# Side-chain swaps in a minibinder against a DUF4280 protein

The starting design is a 93-residue helical minibinder, modelled against a DUF4280 domain-containing protein from Negativicutes.

Target sequence: MSSVANGQGEKYVVDGATIQCSAGTSVGKLHLPYSHKATINGKKVLTIQDNQSLACIGCMGQCKNRDQLPPCVPSTNMQWQQGKATVCLGSTPALLSTAIIVCSHGGVIKVVADGQ

Starting design: GLSEAEFRRELREGLRAMVVRFFGSSMADVRRLSLAGIDRVFEGPESGYEPPSIEELREFGRRILENFRRMHKYMPSISLAREMRRVRRILRQ

In silico complex, binder last:
């Protein structure tokens, strides 16, 4: 079935989404270790504040921006950008599939599957 | 097995230990952010959140462990491997 989306066709992002960094050698997973009290098809809905390295944003293989291809360690300390919904969970916009977040190692992390 | 309070304490300590063993002093900022992320899960986020259930904490622990298994593949460490085994034992409790 098609993913739940807003009126612009941007998909809501849920626990288990697939992410990709422009500098990463493989895809990673986006997880939500707690609940904002919202689910789609039994999966927890993320917000633009769910940006914690490893707790939310999983590793994406090795990093091509660093010498000798060390393991990816997502270094993210800003909110997700560009993909914030008008629907809020509490006071925080839900995360949409068009969002990006930049790693301090220079990679741009995008959602490549919404997880629904 | 462990009581709920013991499980929470042991899992938090085990997850933190993996971060400490993997990130050396040259990665202090990432180490600090990673520890804060783990602690936020156990201490609870701001109001309006439901704290994670024991089952949610088990899943969280499994996901963190899997990330370290993937990273350990590219940068093996005996001390990290020991901590990963400890966390695995806690998660079976």
């Amino acid at each position: 079935m098609s993913s739940v989306a807003n009126g612009q066709g941007e998909k809501y992002v849920v626990d288990g989404a697939t992410i990709q960094c422009s500098a990463g050698t493989s895809v990673g997973k986006l997880h939500l270790p707690y609940s904002h009290k919202a689910t789609i098809n039994g999966k927890k809905v993320l917000t633009i504040q769910d940006n914690q390295s490893l707790a939310c944003i999983g590793c994406m293989g090795q990093c091509k921006n660093r010498d000798q291809l060390p393991p990816c360690v997502p270094s993210t300390n800003m909110q997700w950008q560009q993909g914030k919904a008008t629907v809020c969970l509490g006071s925080t916009p839900a995360l949409l599939s068009t969002a990006i977040i930049v790693c301090s190692h220079g990679g741009v992390i995008k959602v490549v599957a919404d997880g629904q | 097995g462990l009581s709920e309070a013991e499980f929470r304490r042991e899992l938090r300590e085990g997850l933190r230990a993996m971060v400490v063993r993997f990130f050396g002093s040259s990665m202090a900022d990432v180490r600090r952010l990673s520890l804060a992320g783990i602690d936020r899960v156990f201490e609870g986020p701001e109001s309006g959140y439901e704290p994670p259930s024991i089952e949610e904490l088990r899943e969280f622990g499994r996901r963190i462990l899997e990330n370290f298994r993937r990273m350990h593949k590219y940068m093996p460490s005996i001390s990290l491997a020991r901590e990963m085994r400890r966390v695995r034992r806690i998660l079976r409790q």

The binder lays its third helix across a surface made mostly of loops. From that helix, Phe60, Ile64, Phe68, Met71 and Tyr74 cover a largely nonpolar track that runs from the target's Pro33 and Ala55, past Leu54 and Cys59, to Pro71. The binder's Glu56, Arg63, Asn67 and Arg70 add salt bridges and hydrogen bonds. At one end, Val41 of the second helix and Tyr49 of the following loop meet the target's Tyr34. At the other, the binder's Phe22 and Phe23 reach the target's Pro71 and Val73, respectively.

All structures here are computed, and the effect of each swap is inferred from how a model rates the interface, with nothing measured. Each trial alters the working design, meaning the best one so far, and is compared with it.

## Trial 1: Met71Ile

Met71Ile, in the binder's third helix, underperforms in silico. Methionine spans the target's Leu54, Cys59 and Pro71, whereas isoleucine reaches only Pro71. Neighbouring contacts also lapse, including that between the binder's Phe22 and the same proline. Isoleucine is just as nonpolar, but it is shorter and branches close to the backbone, which probably keeps it from following this surface.

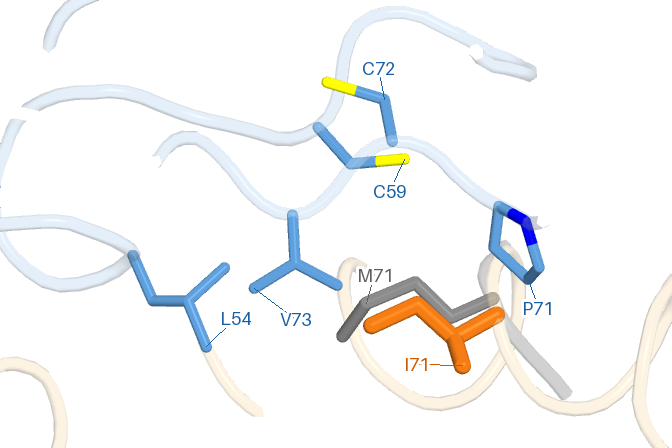
Met71Ile beside the target's Leu54, Cys59 and Pro71, with the old side chain gray, the new one orange and the target's residues blue. Throughout, dashed lines are the polar contacts of just the one model drawn; the text goes by what most predictions agree on, which may be fewer bonds.

## Trial 2: Met71Leu

With Met71Leu, the binder is predicted to bind more weakly. Leucine keeps the target's Cys59 and Pro71 but misses Leu54, and the binder's Arg70 loses its hydrogen bond to the Cys59 backbone. Both branched replacements give up Leu54, which suggests that the site needs methionine's length and flexibility. Met71 stays.

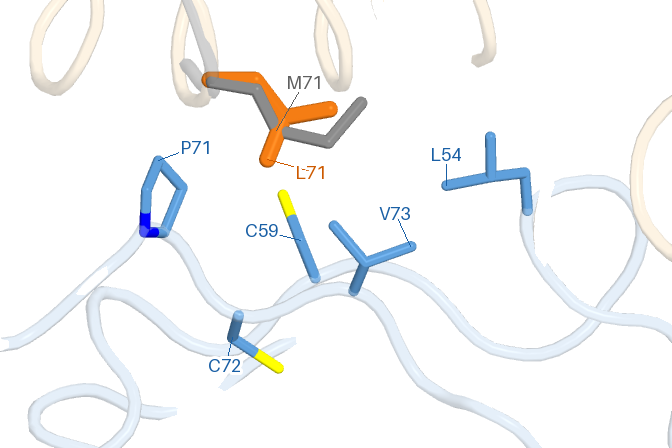
Met71Leu with the target's Leu54, Cys59 and Pro71.

## Trial 3: Tyr49Leu

Tyr49Leu, in the loop before the binder's third helix, underperforms the working design in silico. Tyrosine lies against the target's Tyr34 and His36, while leucine retains only His36. A broad aromatic ring seems better suited to bridging these two ring-bearing residues than a compact aliphatic group, and the tyrosine is kept.

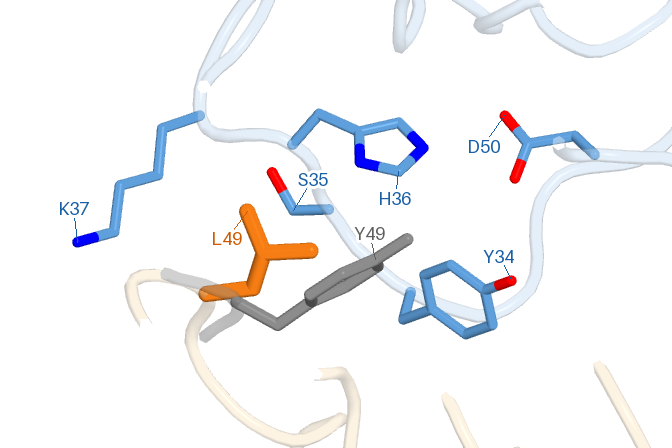
Tyr49Leu near the target's Tyr34, Ser35 and His36.

## Trial 4: Met27Leu

Met27Leu leaves predicted binding essentially unchanged. This binder loop position is peripheral: methionine grazes the target's Arg66, and leucine grazes Arg66 and His105. Elsewhere, the salt bridge from the binder's Arg63 to the target's Asp15 disappears, while new contacts form with the target's Gln52 and Tyr34. With no net benefit, the swap is not carried forward.

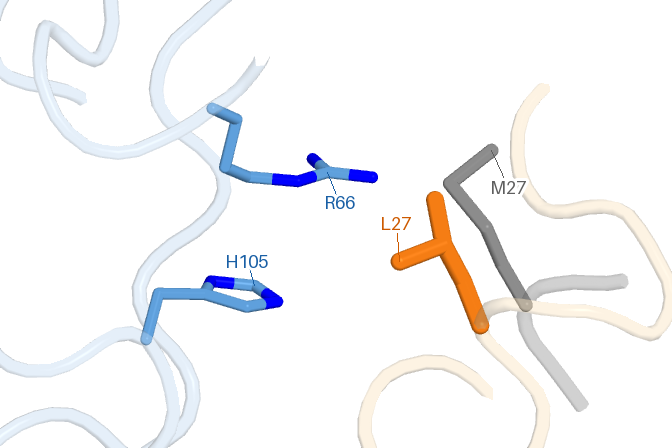
Met27Leu with the target's Arg66 and His105.

## Trial 5: Val41Met

Predicted binding is far weaker with Val41Met. In the binder's second helix, valine nestles against the target's Pro33 and Tyr34. The methionine variant cannot be placed reliably on the target, so its contacts are unknown. One plausible reading is that a snug site has no room for the longer chain.

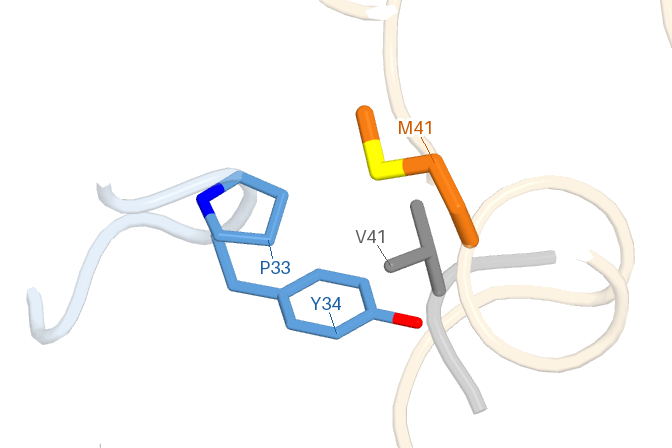
Val41Met beside the target's Pro33 and Tyr34.

## Trial 6: Glu46Leu

Glu46Leu underperforms in silico. The glutamate sits in a binder loop and has no consistent contact with the target, and leucine only brushes the target's Tyr34. New hydrogen bonds actually appear, from the binder's Tyr49 to the target's Thr47 and Asp50 and from the binder's Glu56 to the target's Ser35. The contacts do not account for the decline.

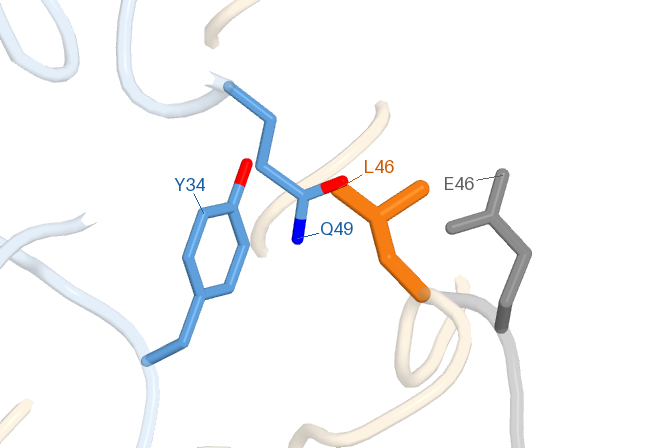
Glu46Leu near the target's Tyr34 and Gln49.

## Trial 7: Glu46Asn

The polar swap Glu46Asn is also predicted to bind more weakly. No dependable bound arrangement emerges, so there are no new contacts to compare. Both replacements remove a negative charge, and glutamate may matter through long-range electrostatics or the shape of its loop, though neither idea is established. Glu46 remains.

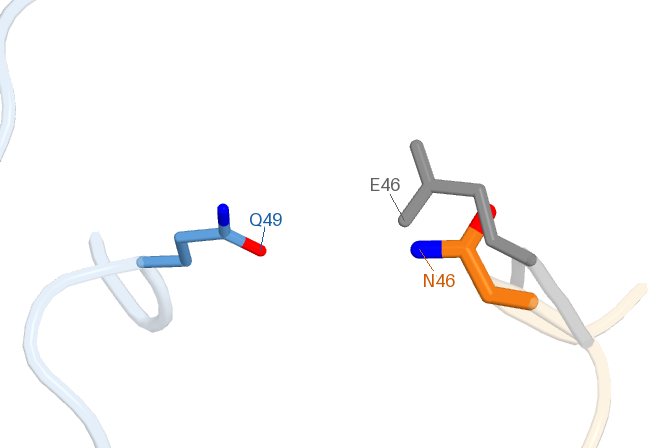
Glu46Asn near the target's Gln49.

## Trial 8: Glu50Trp

The design carrying Glu50Trp underperforms in silico. In the same binder loop, glutamate rests against the target's Lys37. Tryptophan spreads over Ser35, His36 and Lys37, and its backbone hydrogen-bonds to that of Ser35, but the binder's Phe22 loses touch with the target's Pro71. The extra coverage may not repay the removal of a negative charge beside a lysine, or the bulky ring may shift the binder's seating.

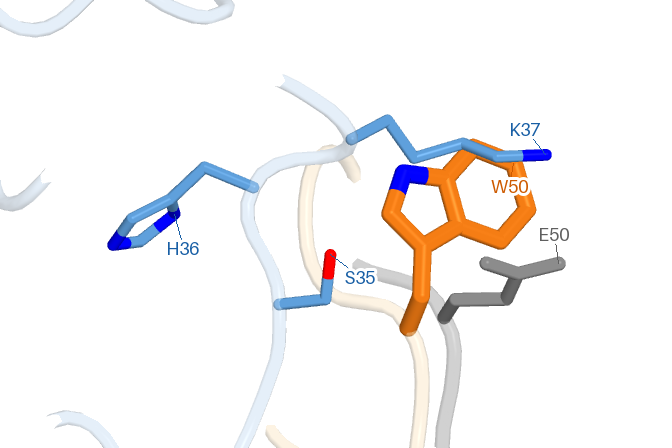
Glu50Trp with the target's Ser35, His36 and Lys37.

## Trial 9: Phe60Tyr

Phe60Tyr underperforms by a wide margin in silico. Phenylalanine projects from the binder's third helix onto the target's Pro33 and Ala55, and with tyrosine the model no longer settles on a trustworthy complex. The only addition is a hydroxyl, which may crowd this nonpolar site or be buried without a hydrogen-bond partner.

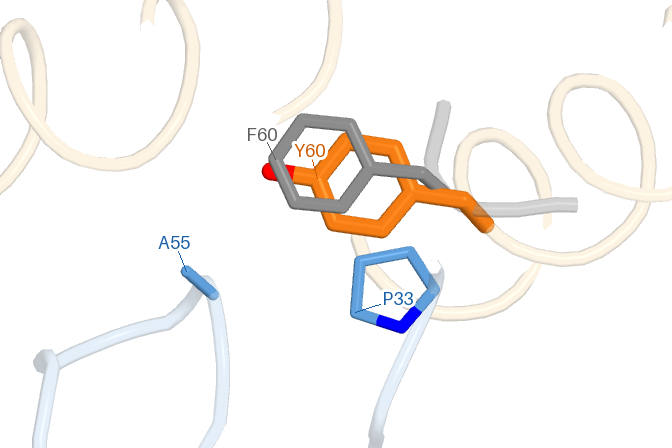
Phe60Tyr beside the target's Pro33 and Ala55.

## Trial 10: Phe60Leu

Phe60Leu is predicted to bind more weakly than the working design. Leucine still meets the target's Pro33 and Ala55, but the interface changes farther away. The binder's Phe22 and Phe23 lose the target's Pro71 and Leu54, respectively, and the binder's Asn67 loses its hydrogen bond to the target's Cys59 backbone. Gains at the target's Gln52 and Pro70 evidently do not compensate. The smaller side chain may seat the binder differently, and Phe60 is retained.

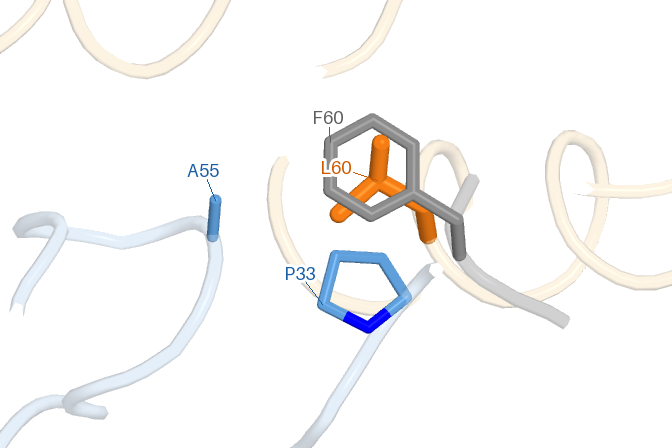
Phe60Leu beside the target's Pro33 and Ala55.

## Trial 11: Val41Met and Arg70Val

Together, Val41Met and Arg70Val are predicted to bind far more weakly, and the bound position becomes uncertain. Besides altering the binder's contact with the target's Pro33 and Tyr34, the pair removes a third-helix arginine that hydrogen-bonds to the target's Ser26 and the backbones of Val27 and Cys59. A valine side chain cannot make those bonds. However, Val41Met alone already causes a large drop, so the cost of Arg70Val cannot be judged here.

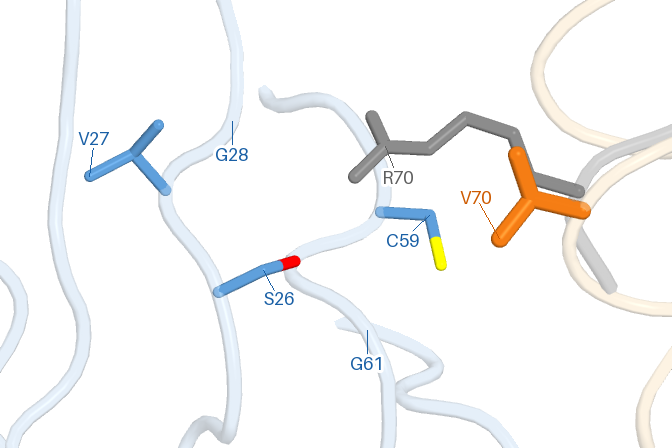
Arg70Val near the target's Ser26, Val27 and Cys59.

## Trial 12: Arg63Phe

Arg63Phe outperforms the working design in silico by a wide margin. Arginine, midway along the binder's third helix, forms a salt bridge with the target's Asp15 and both touches and hydrogen-bonds to His31. Phenylalanine gives up those polar bonds and lies against the target's Lys29, His31 and Cys56. Farther off, the binder's Pro45 picks up the target's Tyr34, and the binder's Tyr49 gains contact with Ser35 and a hydrogen bond to His36, although the binder's Asn67 loses the target's Leu54.

The likely explanation is that a histidine ring, a cysteine and the hydrocarbon stem of a lysine make a good bed for an aromatic group. Covering that surface can be worth more than a salt bridge, whose charges must shed water to pair. This variant becomes the working design.

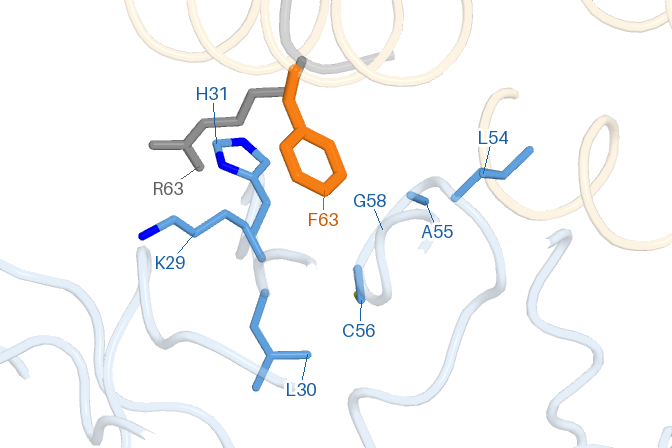
Arg63Phe among the target's Lys29, His31 and Cys56 and their neighbours.

## Trial 13: Leu33Met and Phe60Leu

Combining Leu33Met with Phe60Leu gives about the same performance in silico. In the working design, Leu33 of the binder's second helix only skims the target's Gln52, whereas methionine contacts Asn77. Leucine at binder position 60 again keeps the target's Pro33 and Ala55. The binder's Phe63 extends to the target's Leu30, Leu54 and Gly58, while the binder's Ile64 loses Leu54.

Phe60Leu alone was unfavorable earlier. Either Met33 or the newly present Phe63 could be offsetting it, and this trial cannot tell which. Neither swap is adopted.

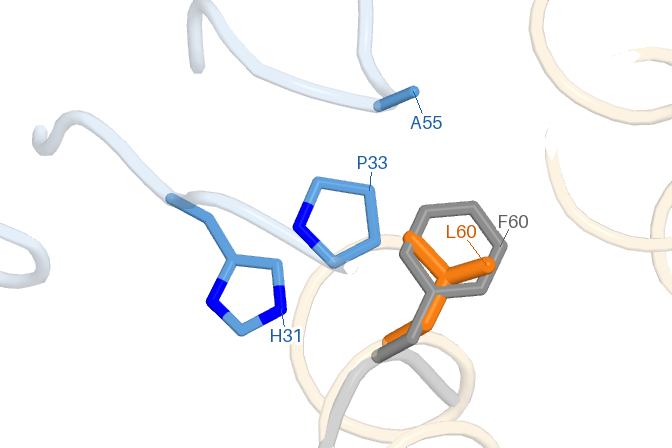
Phe60Leu with the target's His31, Pro33 and Ala55.

## Trial 14: Arg70Trp and Tyr74Asp

Much weaker binding is predicted for Arg70Trp with Tyr74Asp, both late in the binder's third helix. Tryptophan touches the target's Gly61 but makes none of arginine's hydrogen bonds to Ser26, Val27 and Cys59. Aspartate keeps only the target's Gln62, where tyrosine also covers Gly61 and Pro71. The binder's Phe63 loses the target's Cys56 as well. A polar network and an aromatic cover vanish together, so the drop cannot be assigned to either swap.

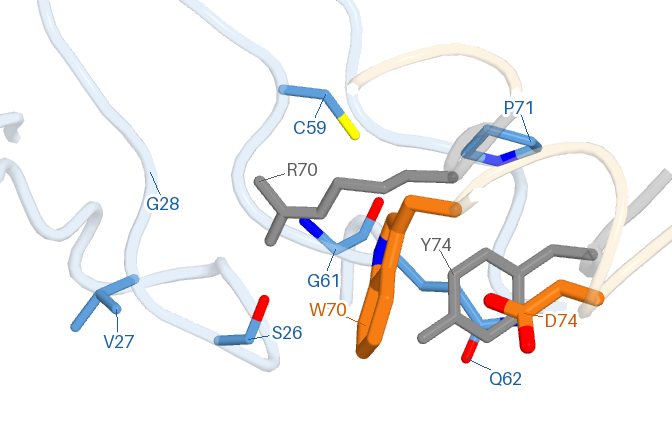
Arg70Trp and Tyr74Asp near the target's Ser26, Val27, Cys59, Gly61, Gln62 and Pro71.

## Trial 15: Glu59Ala

Glu59Ala underperforms in silico. This glutamate in the binder's third helix lies close to the target's Asp15, so removing it should relieve some repulsion. Yet alanine makes only glancing contact with the target's His31, and the binder's Tyr49 loses its hydrogen bond to the target's His36. That loss may contribute, but the contacts give no clear explanation. Glu59 is kept.

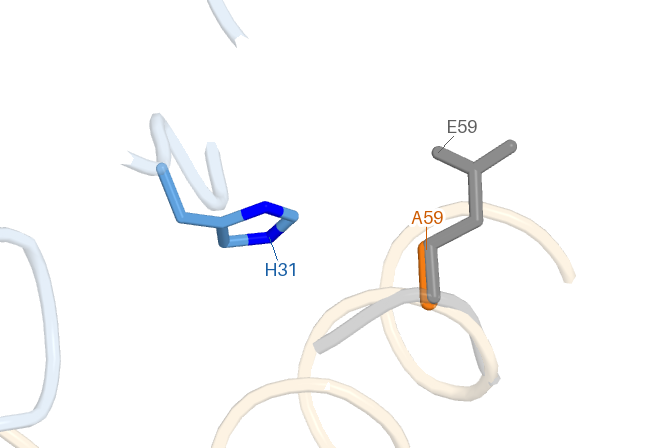
Glu59Ala near the target's His31.

## Trial 16: Ile64Leu

Ile64Leu neither outperforms nor underperforms the working design in silico. Isoleucine, in the binder's third helix, sits against the target's Leu54, while leucine touches Leu54 and Ala55 only lightly. The position appears to tolerate either shape of nonpolar side chain, and isoleucine stays.

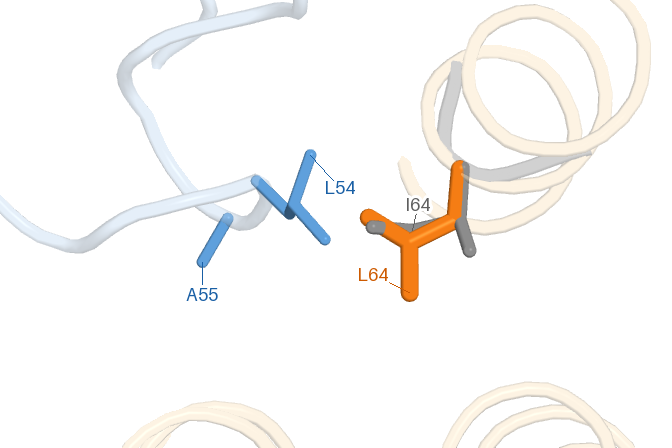
Ile64Leu with the target's Leu54 and Ala55.

## Trial 17: Ser34Thr and Gly37Ala

With Ser34Thr and Gly37Ala in its second helix, the binder is predicted to bind more tightly. Threonine, like serine, only grazes the target's Ser53 and Leu54. Glycine makes faint contact with the target's Gln52 and Ala55, whereas alanine sets its methyl group against Gln52. The binder's Phe63 also gains the target's Leu30 and Gly58.

Alanine may fill a small gap, and it generally stabilizes a helix better than glycine. Since neither swap is tested alone, the gain belongs to the pair, and both are carried forward.

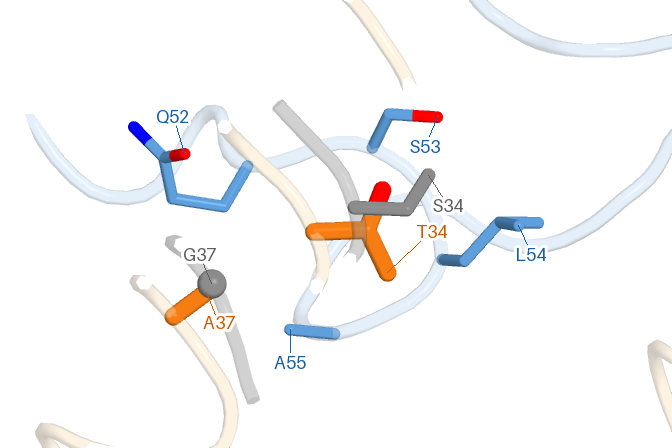
Ser34Thr and Gly37Ala beside the target's Gln52, Ser53, Leu54 and Ala55.

## The final design

The best design overall carries Ser34Thr, Gly37Ala and Arg63Phe. It far outperforms the starting design in silico, and its interface is modelled with confidence.

Final design: GLSEAEFRRELREGLRAMVVRFFGSSMADVRRLTLAAIDRVFEGPESGYEPPSIEELREFGRFILENFRRMHKYMPSISLAREMRRVRRILRQ

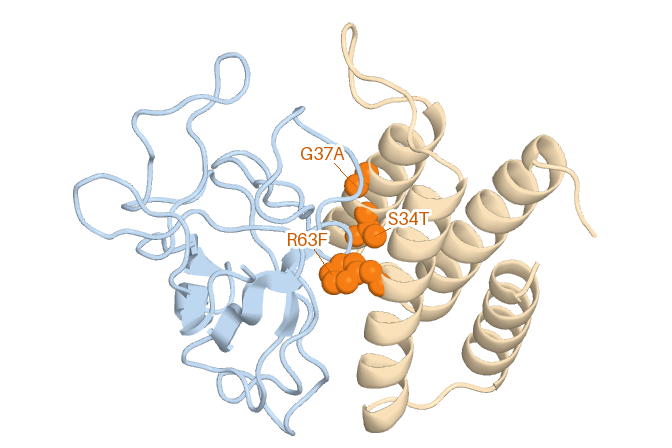
The final complex, with the target pale blue, the binder pale orange and the side chains that differ from the start shown as orange spheres.

## What this target wants from a binder

The predictions favor well-fitted nonpolar side chains along the binder's third helix. The clearest gain comes from phenylalanine at position 63, which in the final model covers the target's Lys29 to His31, Leu54 to Cys56, and Gly58. Position 71 favors a long, flexible methionine spanning the target's Leu54, Cys59 and Pro71. Position 60 favors phenylalanine over the target's Pro33 and Ala55, with leucine tolerated only alongside other swaps. Position 64 accepts isoleucine or leucine.

Around this core, the predictions favor a compact valine at binder position 41 and a tyrosine at 49, both against the target's Tyr34, together with the small pair Thr34 and Ala37 in the binder's second helix. The binder's hydrogen-bonding Arg70 and aromatic Tyr74 are best kept, though the evidence does not separate their contributions.

The models disfavor a hydroxyl on the ring at binder position 60, a longer chain at 41 and branched replacements at 71. They also disfavor every tested replacement of the binder's Glu46, Glu50 and Glu59, so adding contacts or removing an apparent repulsion does not by itself ensure tighter predicted binding.